Mutating a minibinder against a YraN family protein

The target was a YraN family protein from Sessilibacter corallicola.

Target sequence, which may cover just one domain: MIDGKSAEAYALDYLCTQKLVFVEKNYRCRGGEIDLIMLDDSDLVFIEVKFRSYSGYGTAAEMVSVAKQRKIIHATQVFLANHTKYANFNCRFDVFAIEGKQKETMNVSWIKNAFLS

Starting minibinder, 92 residues: GRELVELVKRDPVEAIERIKRMSSDEALEAIREIVDNLDSPERIVLLVYNLIYFARNYALAREAARYLFERGLISEEEYRLLIRLADEEERQ

Here is the predicted structure of the unmutated complex.
Amino acid sequence: MIDGKSAEAYALDYLCTQKLVFVEKNYRCRGGEIDLIMLDDSDLVFIEVKFRSYSGYGTAAEMVSVAKQRKIIHATQVFLANHTKYANFNCRFDVFAIEGKQKETMNVSWIKNAFLS
Amino acid sequence: GRELVELVKRDPVEAIERIKRMSSDEALEAIREIVDNLDSPERIVLLVYNLIYFARNYALAREAARYLFERGLISEEEYRLLIRLADEEERQ
């Protein structure tokens, strides 16, 4: 399933079963994109989904470069400008990391507040 | 109507809020229309999760899951999972 399947679809299903509420996926604007947007109570959660290779064991924070963080933050600002109902929500940035190619052997790391805006 | 189907794509949280304001009969008709007209089973499954955890309308979530399964849009395993999640959340 994960070996060539969308890690995004797996992350969405997992996060929904953890009671996060789906808001949007694959949000794109000029200068940035966000893999997943979900609600965790009154928190609006912007989630980067990463797939780590078996041979490259790094932290999830190392998997999201400063340049990528800036693009996510920019896209977040655009999203909020277009969805003013969330103006008073707390925002956080999570990383959802999947390590491994097979469903039965993969490791999942959901890193809350992985970086700051 | 067709407007609600497009709203599910554009603003799924607002779509749920509108469904919450419907009568049971209206909501069921709306769900069947969404399933029949939204060419994205993935987005419909996400709607079912939102019915469970956001709207807390467990009866509607179960009916949506059953209709999806009847239409061959989700597997039996996915159907049983959605039913179990609705049942578990309702008991809380």

The site on the target combined a helix face (A9, L12, D13, C16, T17), strand residues (V21 to K25, L39) and loop residues (K19, L20, K85, Y86). All structures and binding effects described here were computed, and none was measured.

In the starting model, the binder's fourth helix supplied most of the interface. Its L46 rested against target L12 and F22, Y53 against K19, and F54 against V21. Binder Y49 touched C16 and hydrogen-bonded to D13, while N50 hydrogen-bonded to the backbone of F22. From the second helix, P12 and V13 together covered target F22 and V23. Binder D11, E42, R43 and E89 formed salt bridges with target K85, K25, E24 and K19, respectively, and binder Q92 hydrogen-bonded to K19. Each round mutated the binder, beginning from the best design so far.

Round 1 combined Y53Q and L68I. In the prediction, this variant performed worse than the starting design and was dropped. Binder Y53 had leaned on target K19, while L68 had no lasting contact. The variant could not be placed reliably on the target, so neither mutation could be singled out.

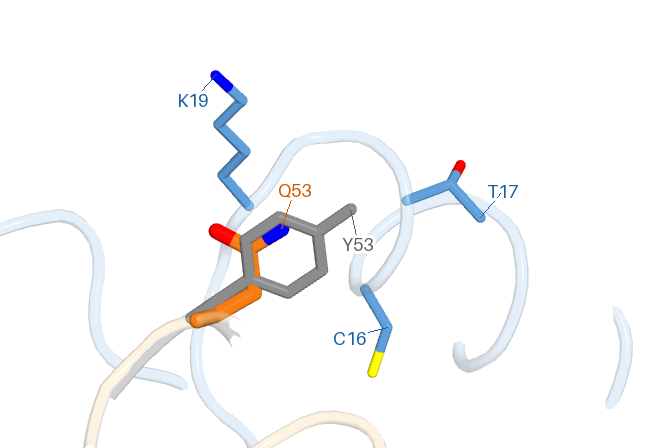
Y53Q overlaid on the earlier pose near target C16, T17 and K19, with the old side chain gray, the new one orange and target residues blue. These views use one predicted model apiece and draw its polar contacts as dashes; the text follows the consensus of the predictions, so the two can differ.

Round 2 tested I31V, which was predicted to be roughly affinity-neutral and was not kept. Neither side chain engaged the target from this position in the third helix, and the binder apparently tolerated being one carbon shorter there.

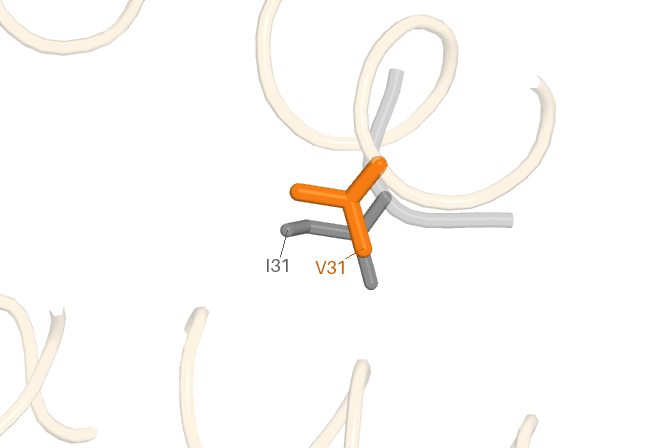
I31V, with no target residue near enough to be drawn.

Round 3 applied P41T and F54Y. Binding was expected to strengthen, and both were carried forward. Binder Y54 lay against target V21 as phenylalanine had, preserving the ring while adding a hydroxyl. Position 41 stayed out of contact, and binder E14 gained a salt bridge with target K85. That bridge may have helped, but which mutation brought the gain was unresolved.

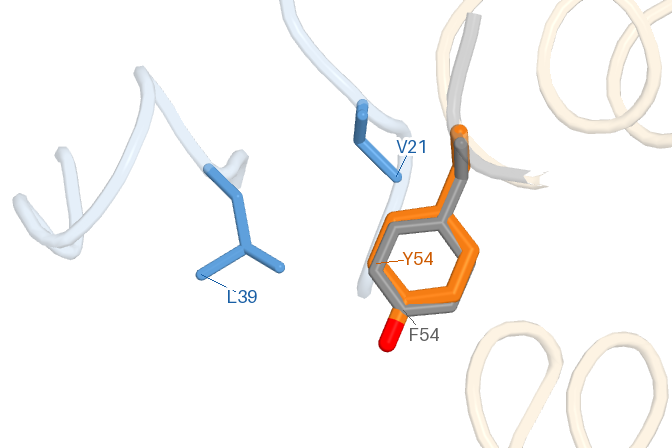
F54Y beside target V21 and L39.

Round 4 added V35S, Y53F, L73F and E89R, which were predicted to make binding far weaker and were discarded. No dependable bound arrangement emerged. Binder Y53 and E89 had both touched target K19, and arginine at 89 would replace an attraction to that lysine with a repulsion. This was a plausible cause, although Y53F or the mutations at 35 and 73, outside the interface, could have contributed.

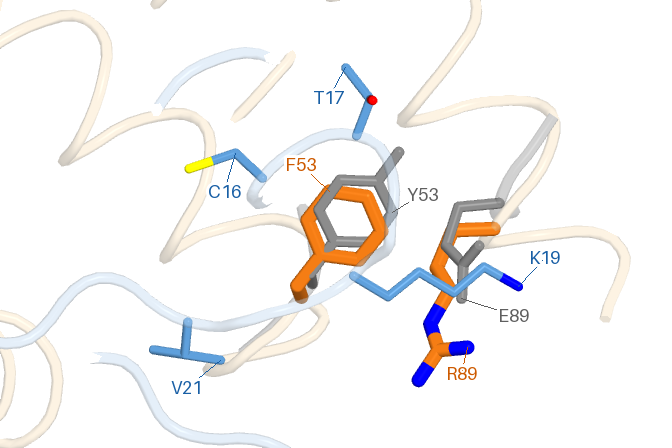
Y53F and E89R with target C16, T17, K19 and V21.

Round 5 paired I31V with Y53Q. The variant was computed to perform far worse than the best design so far and was set aside. Its position on the target was uncertain. Since I31V alone had been about neutral earlier, suspicion fell on removing the tyrosine ring from target K19, or on the two mutations in combination.

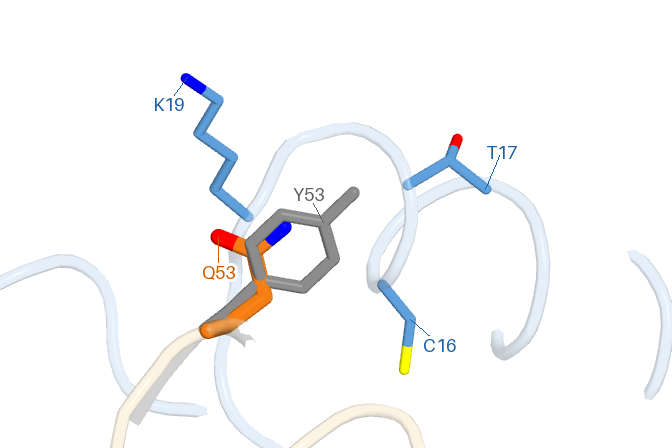
Y53Q superimposed on the earlier pose, near target C16, T17 and K19.

Round 6 introduced S40D, Y53Q, L81E and I83V. The set was predicted to enhance affinity and became the best design so far. Binder Q53 still lay along target K19, and its amide also hydrogen-bonded to the backbone of C16. The other mutated positions made no persistent contact, and binder Y49 lost its hydrogen bond to target D13. Y53Q had already appeared in two poorer variants, so any benefit from its new bond probably depended on the surrounding sequence.

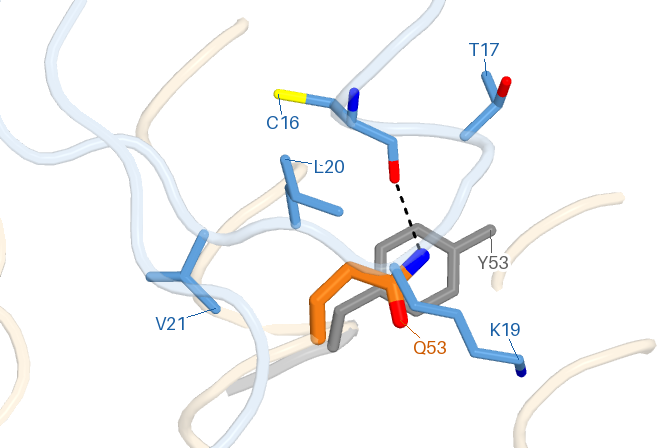
Y53Q among target C16, T17, K19, L20 and V21.

Round 7 applied Q53F and Y54R. The hold on the target was expected to weaken greatly, and the pair was rejected. The model offered no trustworthy placement. Chemically, phenylalanine could not reproduce the glutamine's hydrogen bond to target C16, and arginine would bring a charge to hydrophobic V21. Either could have hurt.

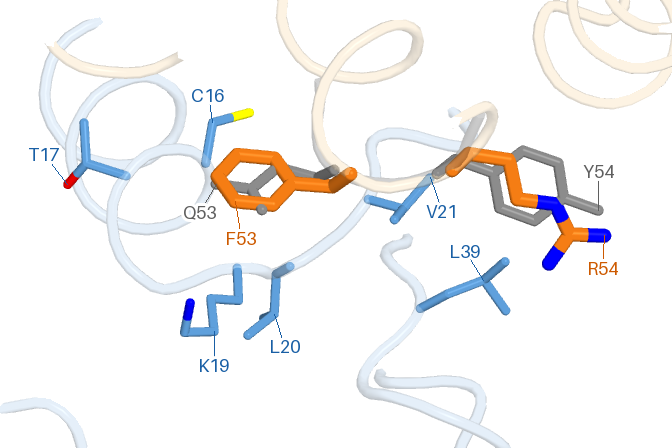
Q53F and Y54R overlaid on the earlier pose, near target C16, K19, V21 and L39.

Round 8 added E14Q and L46Y, which made predicted binding much weaker and were not retained. Again the binder had no reliable position. E14Q removed the charge that had paired with target K85, and L46Y put a larger, polar-tipped ring where leucine had fitted against target L12 and F22. Crowding of that hydrophobic patch was one reasonable explanation.

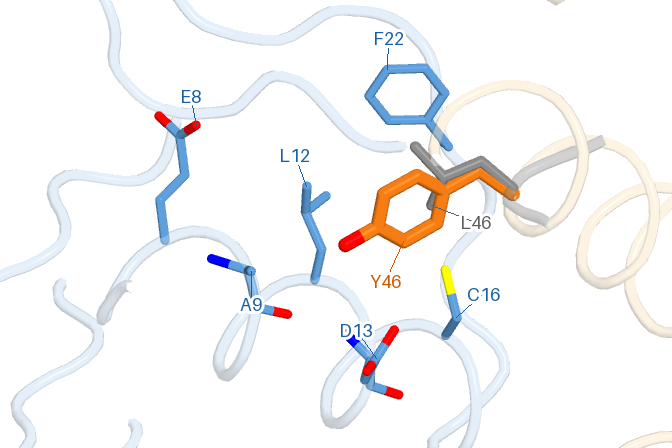
L46Y laid onto the earlier pose, near target A9, L12, C16 and F22.

Round 9 combined D11N, E42A, Y49W and Q92M. The modelled variant fared far worse than the best design so far and was abandoned. The binder sat differently on the target: W49 met Q69 and F115 instead of D13 and C16, A42 met M63, and M92 grazed R70. The salt bridges from binder positions 11 and 42 were gone, as was the hydrogen bond from 92. Removing these polar anchors while enlarging residue 49 may have left too little to specify the original site.

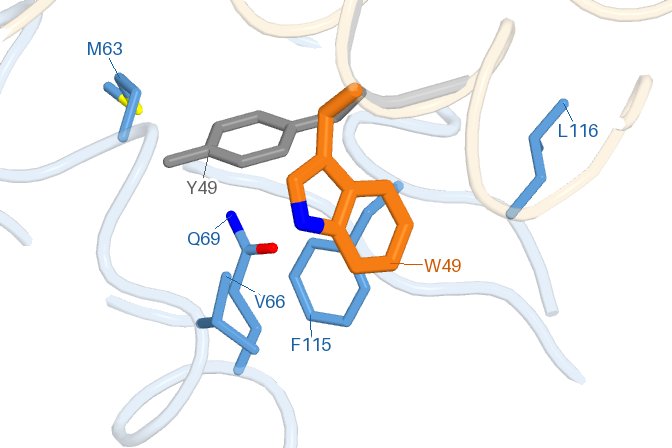
Y49W with the old binder laid onto the new pose, near target M63, Q69 and F115.

Round 10 tested E78K alone, which was predicted to reduce affinity sharply and was not kept. Binder E78 had been out of contact, whereas K78 formed a salt bridge with target D13. Binder Y49 regained its hydrogen bond to D13, and E89 settled against target K19. However, binder E81 came near the like-charged D13, R43 lost its bridge to target E24 as it moved away from K25, and N50 no longer nestled against target F22. The costs across the interface seem to have outweighed the gains.

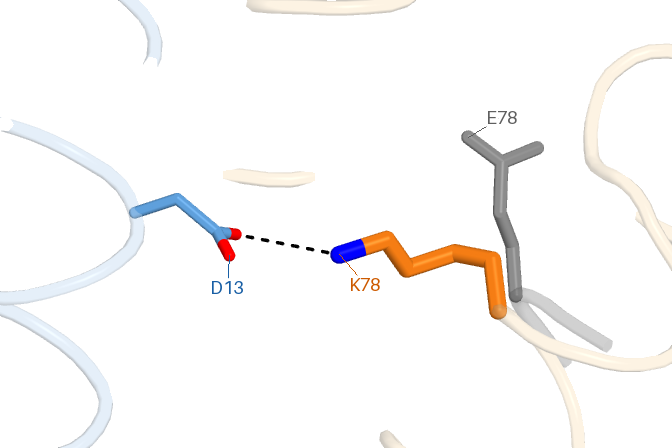
E78K beside target D13.

Round 11 applied Q53Y and E78Q. Binding was expected to weaken, so the best design so far stood. The restored tyrosine touched target K19 but lacked the hydrogen bond to the C16 backbone, and binder N50 lost its close fit against target F22. Position 78 made no contact before or after, which suggested, without isolating it, that glutamine suited position 53 in this sequence.

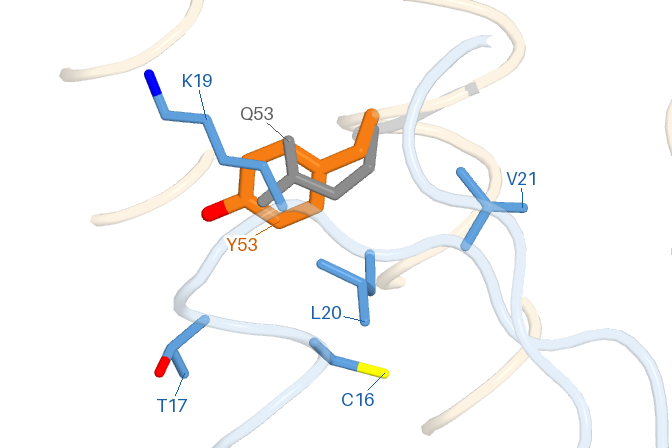
Q53Y among target C16, T17, K19, L20 and V21.

Round 12 added N50Q and Y54I, which were computed to loosen binding greatly and were dropped. No convincing complex was obtained. A hydrogen bond to backbone needs precise reach, so glutamine's extra carbon may have spoiled the bond from binder position 50 to target F22. Branched isoleucine may also have covered target V21 less well than a flat ring.

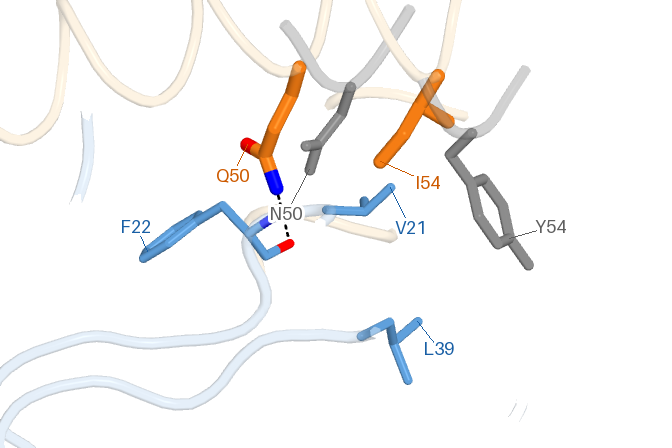
N50Q and Y54I with target V21, F22 and L39.

Round 13 paired R10S with L73I. This variant was predicted to outperform the best design so far and replaced it. Binder S10 just brushed target E24, where arginine had made no lasting contact, and position 73 remained off the interface. These contacts did not explain the improvement.

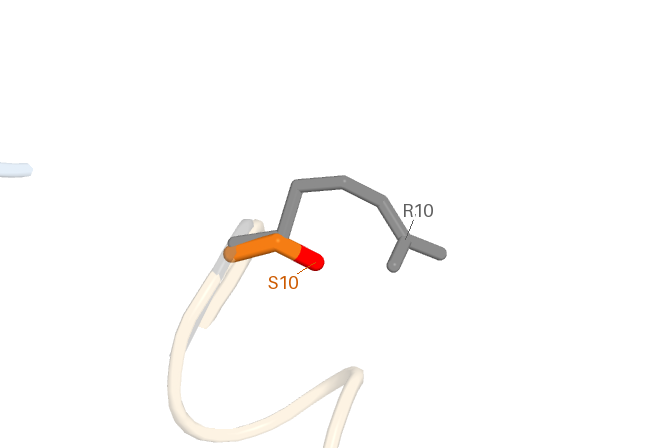
R10S, with no target residue within drawing distance.

Round 14 tested E78K on this updated design. It was predicted to be affinity-enhancing and was carried forward. As in round 10, binder K78 gained a bridge to target D13, Y49 hydrogen-bonded to D13, and E81 sat near that same acid. This time Y49 also reached target T17, and binder R43 and N50 kept their contacts. Preserving those may have let the new bridge pay off. The two parent designs differed only by R10S and L73I, so positions with little or no target contact were enough to reverse a mutation's predicted effect.

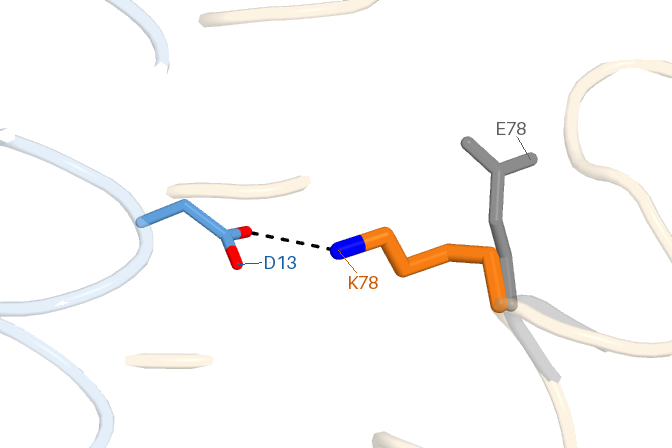
E78K and target D13.

Round 15 applied S10Y and Q53E. Binding was expected to weaken markedly, and neither was kept. Binder Y10 only skimmed target E24, as serine had. E53 stayed against target K19 but formed no salt bridge and lost the bond to the C16 backbone, while binder L85 lost contact with target T17. Unlike glutamine, charged glutamate cannot donate a hydrogen bond to a backbone carbonyl, which may account for part of the decline.

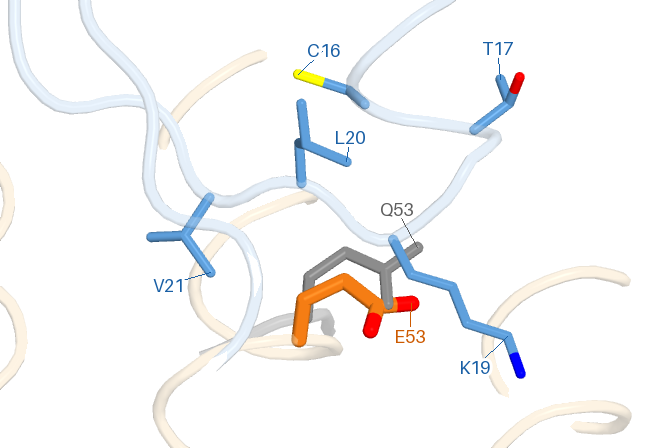
Q53E among target C16, T17, K19, L20 and V21.

Round 16 added E14W, which left predicted binding about the same and was not adopted. The salt bridge to target K85 gave way to a glancing touch. That bridge therefore looked dispensable here, perhaps because binder D11 also paired with K85. In hindsight, this made L46Y the likelier cause of the decline in round 8.

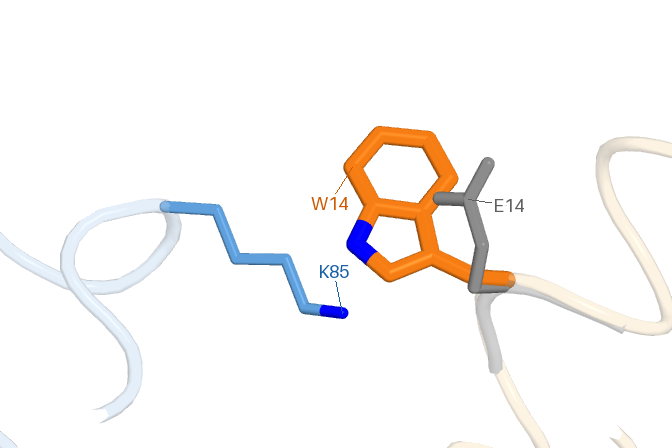
E14W beside target K85.

Round 17 combined N50M and L85M. The variant did far worse in the prediction than the best design so far and was discarded. Binder M50 lay against target V21 and F22 but gave up asparagine's backbone hydrogen bond. Binder M85 merely grazed target C16 and T17, whereas leucine had rested on T17, and Y49 no longer pressed against target D13. Extra hydrophobic contact apparently failed to compensate for these losses.

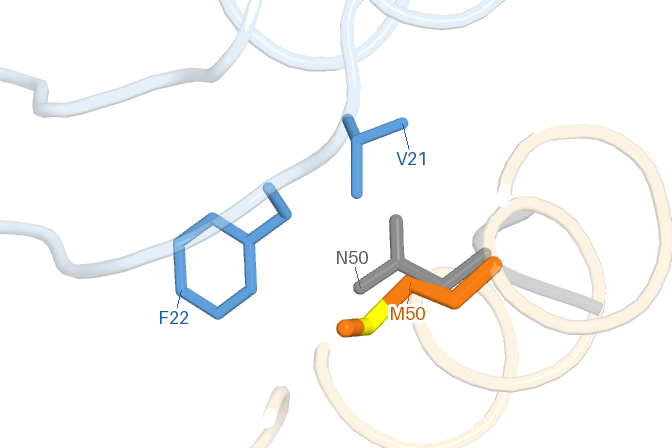
N50M beside target V21 and F22.

Round 18 introduced L46F and Y49F, a pair predicted to be strongly affinity-reducing and not retained. Binder F46 reached target C16 as well as L12 and F22. F49 kept C16 and T17 but, lacking a hydroxyl, lost the hydrogen bond to D13. Binder V13 and L85 also came away from target V23 and T17. The missing hydroxyl, a bulkier residue 46 propping the surfaces apart, or both could have been responsible.

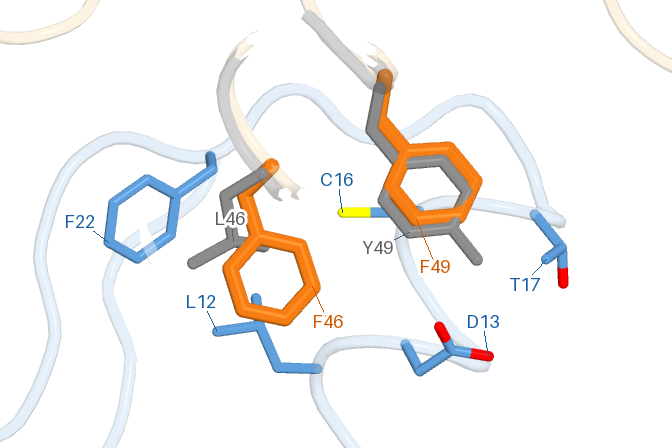
L46F and Y49F with target L12, D13, C16, T17 and F22.

The best design overall came from round 14 and carried R10S, S40D, P41T, Y53Q, F54Y, L73I, E78K, L81E and I83V. It was predicted to bind far better than the start, and its interface was modelled with confidence.

Final sequence: GRELVELVKSDPVEAIERIKRMSSDEALEAIREIVDNLDDTERIVLLVYNLIQYARNYALAREAARYLFERGIISEEKYRELVRLADEEERQ

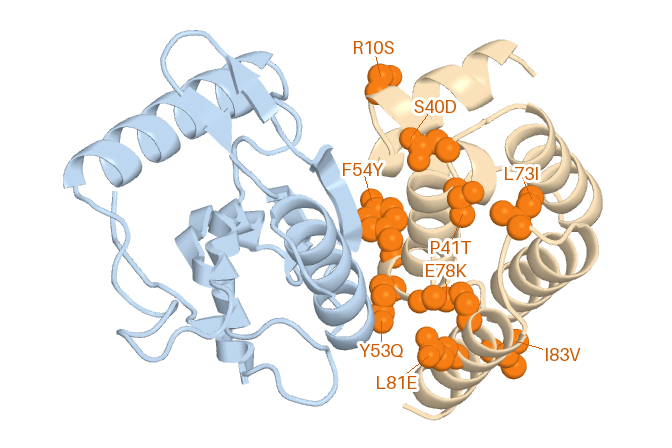
The final complex, with the target pale blue, the binder pale orange and side chains that differ from the start shown as orange spheres.

For this target, the predictions favored a binder helix carrying leucine at 46 against target L12 and F22, tyrosine at 49 to cover C16 and T17 and bond to D13, and an aromatic ring at 54 over V21. They also favored amides that reached the target's backbone: asparagine at 50 for F22 and, given a compatible surrounding sequence, glutamine at 53 for C16. Binder P12, V13 and L85 extended the hydrophobic contact.

Around that center, the favored design matched the target's charges, with acids at binder 11, 42 and 89 facing K85, K25 and K19, and arginine at 43 facing E24. Lysine at 78, facing D13, helped only in the design where binder R43 and N50 kept their contacts, and the acid at 14 was replaceable. The predictions disfavored variants with larger rings at 46, longer side chains at 50, substitutes for tyrosine at 49, phenylalanine or glutamate at 53, nonaromatic residues at 54, or a reversed charge at 89, though each of these was tested only alongside other mutations.